User: The target is a Methanothrix deazaflavin-dependent oxidoreductase of the nitroreductase family: MNARIYRLFFRLLNSLFILPAFRTGLGRIVSNPVTGRVMVLILKGRRTGRTRYTPVGYATMNGRIYCYRGGRSRGAWYLNLLAEPRLEIMLPEGRIRGCAEVVTDEEEKFTALRKILKNGGLSGLVYGFNPWTVEEGVLRERMRGVKVVRITPSSPIPRDR

The starting design is a 63-residue minibinder: NLRRFLRALRKFFRRFLRDVRKVIKSSKSSEESSEEIDFFHELFQQMLTAYFIIEILLKISEQ

In silico complex, binder last:
Amino acid sequence: MNARIYRLFFRLLNSLFILPAFRTGLGRIVSNPVTGRVMVLILKGRRTGRTRYTPVGYATMNGRIYCYRGGRSRGAWYLNLLAEPRLEIMLPEGRIRGCAEVVTDEEEKFTALRKILKNGGLSGLVYGFNPWTVEEGVLRERMRGVKVVRITPSSPIPRDR
Amino acid sequence: NLRRFLRALRKFFRRFLRDVRKVIKSSKSSEESSEEIDFFHELFQQMLTAYFIIEILLKISEQ
């Protein structure tokens, strides 16, 4: 399959559209409930030490920020995050610092996952189920192996609607 | 020009979506198919916002 071509294409799109929008204060346009709520992880590459900017879907719950990696995804950003869990993120509201942990509590994990999927807007069409109505057992089975990351901010995140 | 570039991006993105749908609609569950589904889910999550921005920009530019 053309995995490398798609990855290169997506890197191009991030560099041309998503990152410039966040850097210029237009993050609230690219991150919205219809097309999906997106933030940018600012990570240190685990081998190179280079700064990496990775857009991911997210949700907030109890003052903490959650994102996920698919169960069989290589997830280079996830590996970089495990190697250096202190990071900065670009939210539509601004930049914050935080510390990442993998969620091990299954209840917290799937509660957060459902919120992330709901925040994905139309992107949820590719999952084969409706995140608003799917029964809990079905969600857990279909998303078995998923890794959910909780980012605890070092300063209060801007509270809005 | 910018409009042509945006159309090329949209065309490529639509091809990606077709590949995603093809993989999801497959009734056979092989290990290769399962890995492809996870791969496409990961990429699609990151890109849907960009696709709709491209669509909006094209709509504006064609007025």

Where do they meet?

Expert: Two binder helices cover a largely hydrophobic target helix bearing Y6, F9, F10, L13 and F17. The binder also reaches target I18 and V30, a patch from L122 to Y127, and the loop around R72. All structures and outcomes here are computed, not measured.

User: Binder F44, in the second helix, rests on target S123 and V126, while Q45 has no steady partner. Is binding impaired by F44Q with Q45W?

Expert: Yes, it is predicted to weaken. No reliable pose emerges, and either losing the ring at 44 or adding bulk at 45 could be responsible.

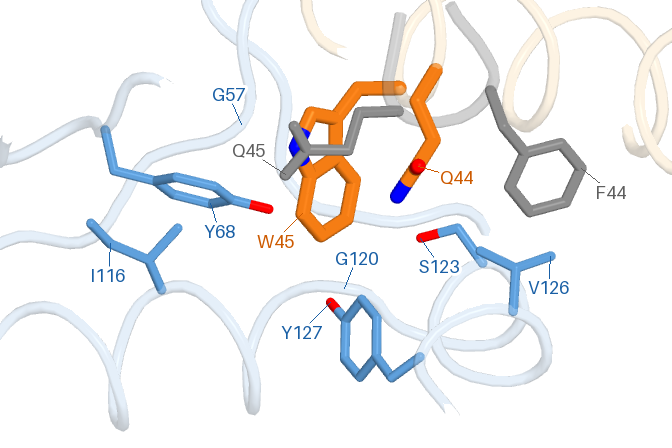
F44Q and Q45W near target Y68, S123 and V126, with old side chains gray, new ones orange and target residues blue. Throughout, dashed lines are the polar contacts of just the one model drawn; the text follows the consensus of the predictions, so the two can differ.

User: Before I order Q45V alone, at that loosely engaged position, does it hurt binding?

Expert: Yes, predicted binding suffers. The placement is uncertain, but valine's poor fit to helices or the loss of a polar tip may matter.

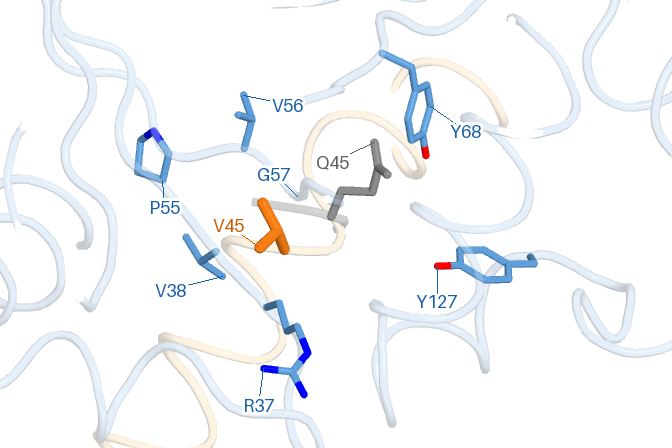
Q45V beside target V38, P55 and G57.

User: Binder L43, in the second helix, touches target Y6 and F10. Would L43I bind any differently?

Expert: No, predicted binding is essentially level, so the starting design remains the incumbent, the best so far. Isoleucine keeps target F10 but loses Y6, and small gains and losses elsewhere may cancel.

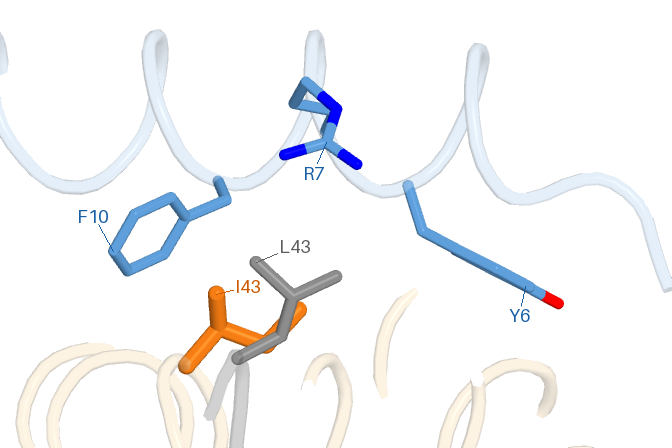
L43I with target Y6, R7 and F10.

User: Further along, binder A50 sits against target L13. Could A50G boost affinity?

Expert: No, it likely reduces it, and the prediction offers no dependable pose. Glycine removes the contacting methyl group and may loosen the helix.

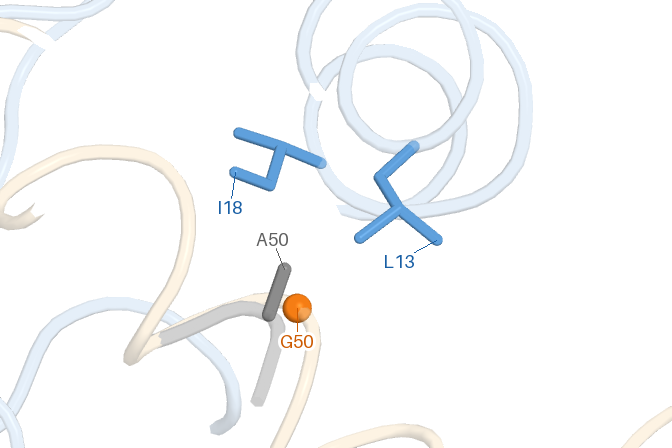
A50G near target L13 and I18.

User: Binder F13, in the first helix, meets target F9 and L13, while binder Q46 grazes target N14 and P55. Is binding impaired by F13L plus Q46E?

Expert: Yes, modelled binding is impaired. The variant has no clear placement, and I cannot separate a smaller hydrophobic side chain from a new charge at the interface.

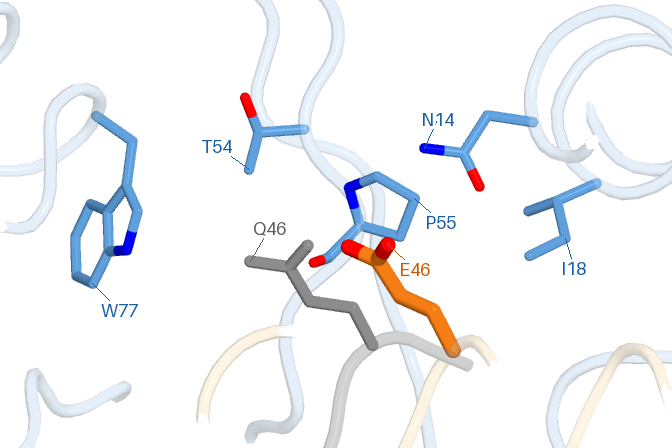
Q46E near target N14, I18 and P55.

User: Does L43S, at the leucine lying on target Y6 and F10, hurt binding?

Expert: Yes, binding is expected to suffer. The new contacts are unresolved, but since isoleucine is tolerated, serine is probably too small and polar for this aromatic surface.

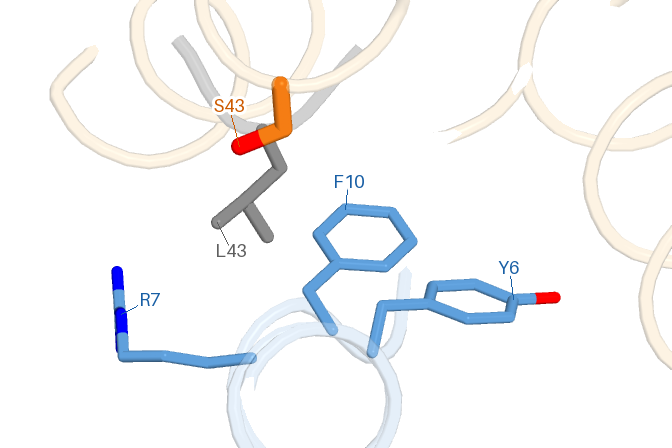
L43S with target Y6, R7 and F10.

User: Binder I24, late in the first helix, contacts target V126. Would I24F bind differently from the incumbent?

Expert: Yes, more weakly, by prediction. Without a trustworthy pose, I can only suggest that the ring is too bulky there.

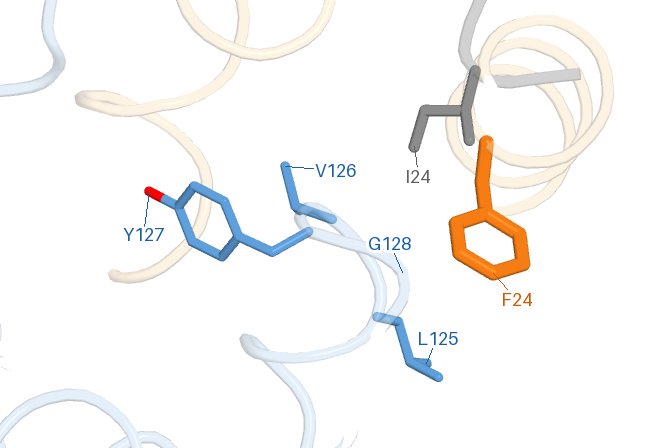
I24F beside target L125, V126 and Y127.

User: Binder E42, in the second helix, hydrogen-bonds to target S73. Could E42W strengthen binding?

Expert: No, computed binding drops, with no settled arrangement. A large ring probably substitutes poorly for a carboxylate beside this polar loop.

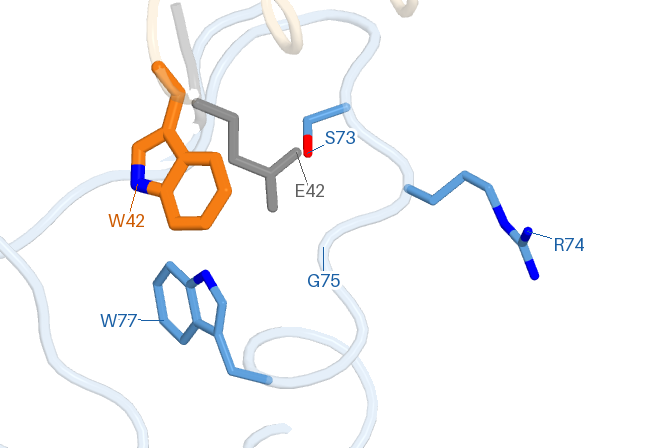
E42W laid onto the earlier design's pose, near target S73, R74 and W77.

User: Is binding impaired if L43R replaces the leucine against target Y6 and F10?

Expert: Yes, it is predicted to be. The geometry is uncertain, but arginine would bring positive charge to a hydrophobic patch next to target R7.

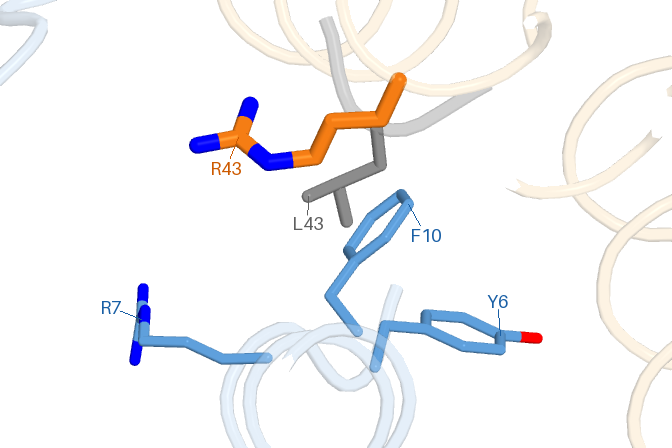
L43R with target Y6, R7 and F10.

User: Binder T49, in the second helix, touches target I18 and V30 and hydrogen-bonds to the V30 backbone. Before I order T49A, does it hurt?

Expert: No, it helps predicted binding greatly, and this variant becomes the incumbent. Alanine keeps both packing partners without the hydrogen bond. The contacts alone do not explain the gain; perhaps alanine fits more easily and stabilizes the helix.

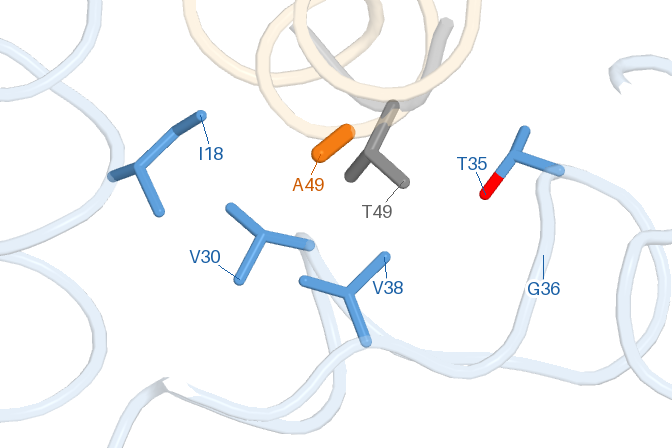
T49A near target I18, V30 and T35.

User: Next door, binder A50 reaches only target L13. Would adding A50I change binding?

Expert: Yes, modelled binding is stronger, so A50I is kept alongside T49A. Isoleucine spans target L13, F17 and I18, plausibly filling hydrophobic space that alanine leaves open. Some first-helix contacts shift as well.

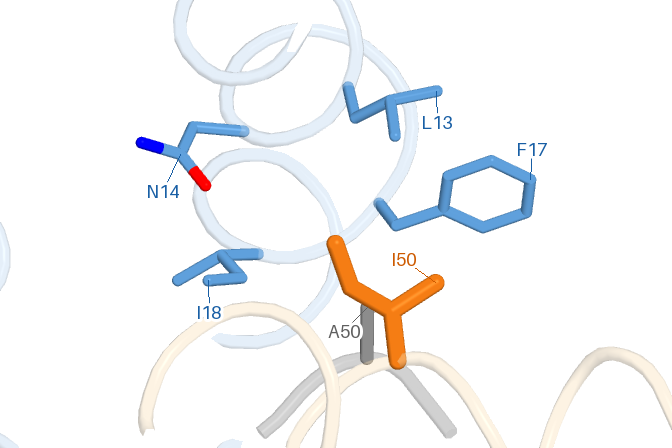
A50I among target L13, F17 and I18.

User: Binder L9, in the first helix, lies on target F9, L13 and F17. Binder Q45 now touches target V38 and S123 and hydrogen-bonds to the G57 backbone. Could L9I with Q45K boost affinity?

Expert: No, predicted affinity falls sharply, leaving no credible pose. Lysine may bury a charge where glutamine makes a hydrogen bond, though this pair alone cannot assign blame.

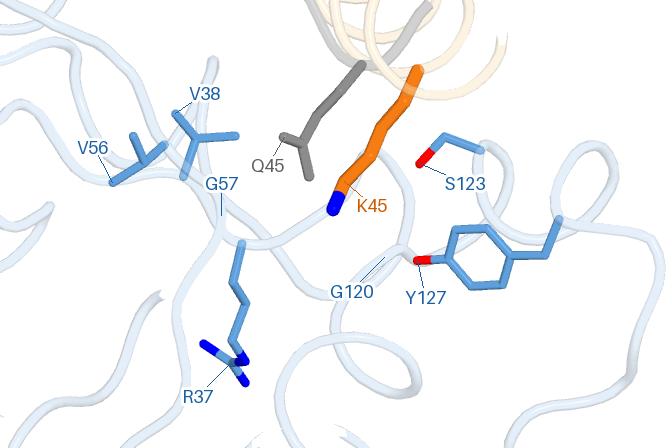
Q45K near target V38, G57 and S123.

User: Is binding impaired by F44W, where the phenylalanine rests on target S123 and V126?

Expert: Yes, severely, in the prediction. Tryptophan keeps both contacts and adds a hydrogen bond to the target S123 backbone. However, binder I24 loses target L125, and binder S27 loses its bond to the target V126 backbone. The larger ring may displace the end of the first helix.

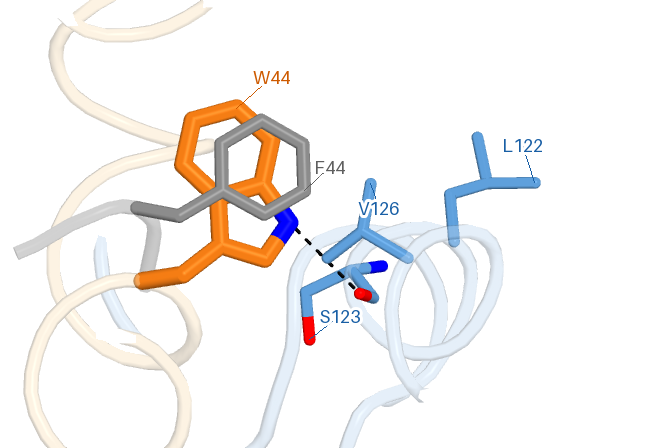
F44W against target L122, S123 and V126.

User: Binder F12, in the first helix, covers target Y6, F9 and F10, and binder I50 covers target L13, F17 and I18. Does F12K with I50T hurt?

Expert: Yes, computed binding suffers badly, and the binder cannot be placed reliably. Both mutations put polar groups against hydrophobic surface, so either could be costly.

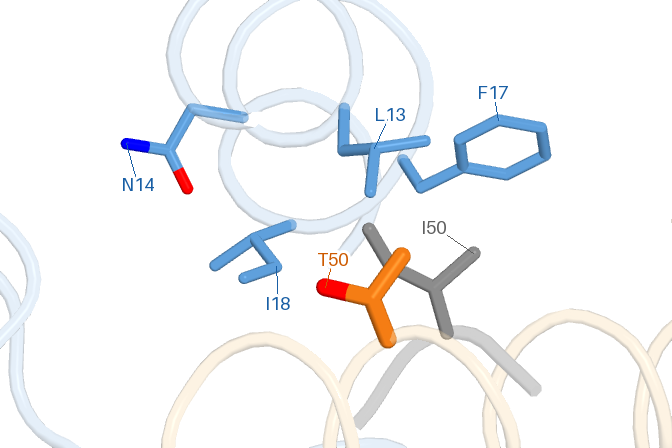
I50T among target L13, F17 and I18.

User: Binder L43 still touches target Y6 and F10. Would L43R make a difference on the present incumbent?

Expert: Yes, predicted binding is far weaker. Arginine keeps target F10 but loses Y6, and binder F12 and F13 both lose target F10. The charge seems to disturb the surrounding aromatic cluster.

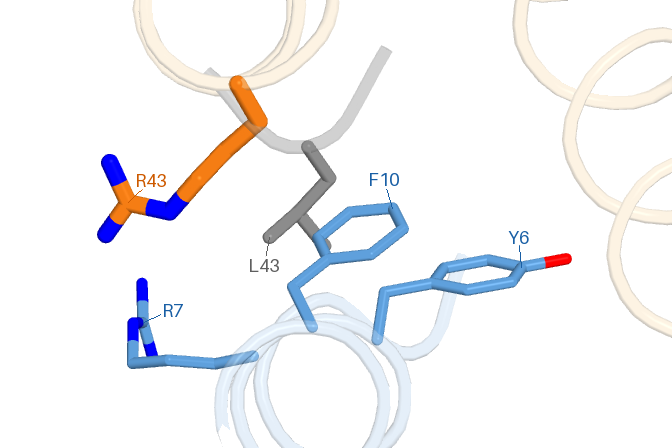
L43R beside target Y6, R7 and F10.

User: Binder D19, in the first helix, hydrogen-bonds to target Y6. Could D19V improve binding?

Expert: No, a large loss is predicted, with no well-defined pose. Valine's side chain cannot accept a hydrogen bond from tyrosine, which suggests that this polar contact helps position the helix.

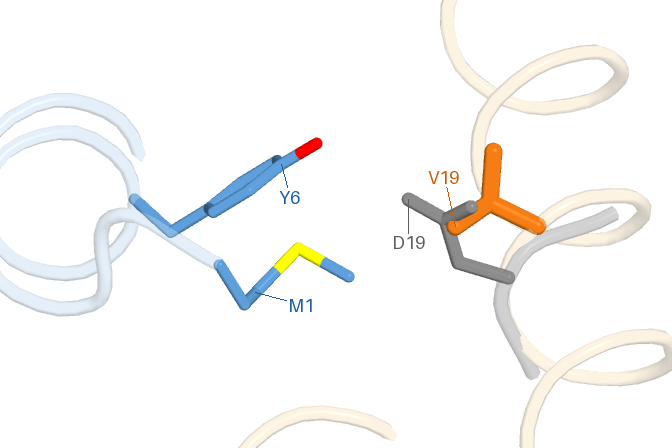
D19V near target M1 and Y6.

User: Is binding impaired by L9I alone, at the leucine on target F9, L13 and F17?

Expert: Not at all; predicted binding is enhanced, and L9I joins the incumbent. Isoleucine holds target L13 and F17 and gains no partner, so the contacts leave the benefit unexplained. The result does point to Q45K as the likely problem in the earlier pair.

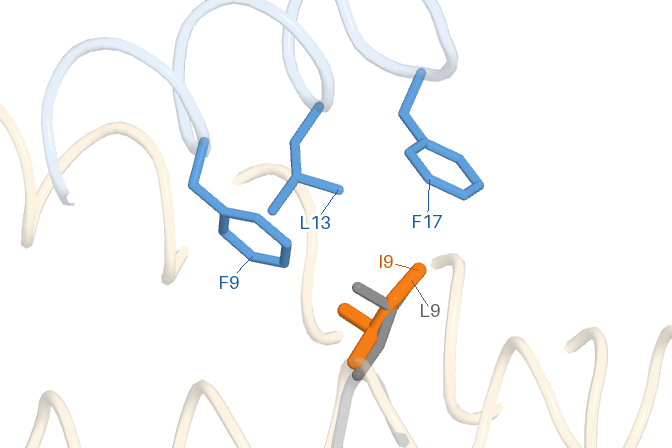
L9I with target F9, L13 and F17.

User: Binder A8, in the first helix, has no steady contact, and binder E32, in the loop, only brushes target E141, R142 and R144. Before I order A8F with E32V, does the pair hurt?

Expert: No, it is predicted to help, and both mutations carry forward. Binder F8 meets target F9, while binder V32 has no lasting partner and binder S33 loses a backbone bond to target R142. Added aromatic packing is a plausible cause, but neither mutation is tested alone.

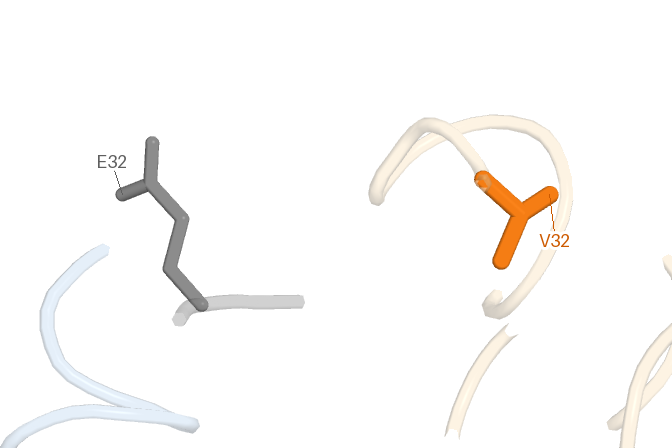
E32V, with the old binder laid onto the new pose and no target residue close enough to draw.

User: In the second helix, binder L48 touches target L122 and S123, and binder I53 touches target F17 and I29. Would L48K with I53N bind differently?

Expert: Yes, far more weakly by prediction, so the incumbent stands. No convincing pose appears; either polar replacement could undo hydrophobic packing.

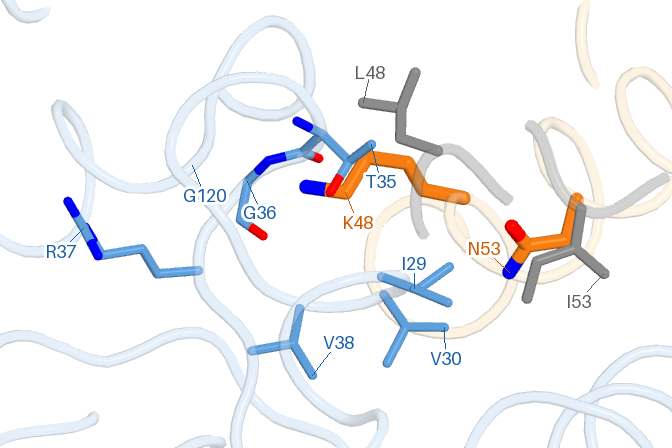
L48K and I53N laid onto the earlier design's pose, near target I29, V30 and G120.

User: Which design is best overall?

Expert: The one carrying A8F, L9I, E32V, T49A and A50I, predicted to bind far better than the start: NLRRFLRFIRKFFRRFLRDVRKVIKSSKSSEVSSEEIDFFHELFQQMLAIYFIIEILLKISEQ

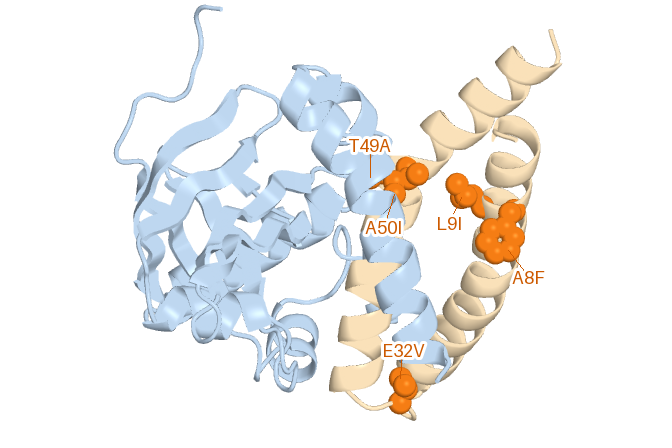
The final complex, with the target pale blue, the binder pale orange and side chains that differ from the start as orange spheres.

User: What does this target want from a binder?

Expert: The predictions favor broad hydrophobic cover of the target from Y6 to I18. Binder F8, F12, F13 and F16 supply rings, while I9, L43, I50 and I53 supply aliphatic bulk. Size matters locally: alanine is preferred to threonine at 49, yet isoleucine beats alanine at 50. Binder F44 and L48 cover target L122 and S123.

They also favor keeping the binder's polar contacts: D19 with target Y6, Q45 with the target G57 backbone, and E42, which in the final model forms a salt bridge with target R7. They argue against serine or arginine at 43, glycine at 50, valine at 19 or 45, and bulkier aromatics at 24, 42 or 44. Polar residues at 12, 48, 50 and 53 also look unfavorable, though that evidence comes only from paired mutations.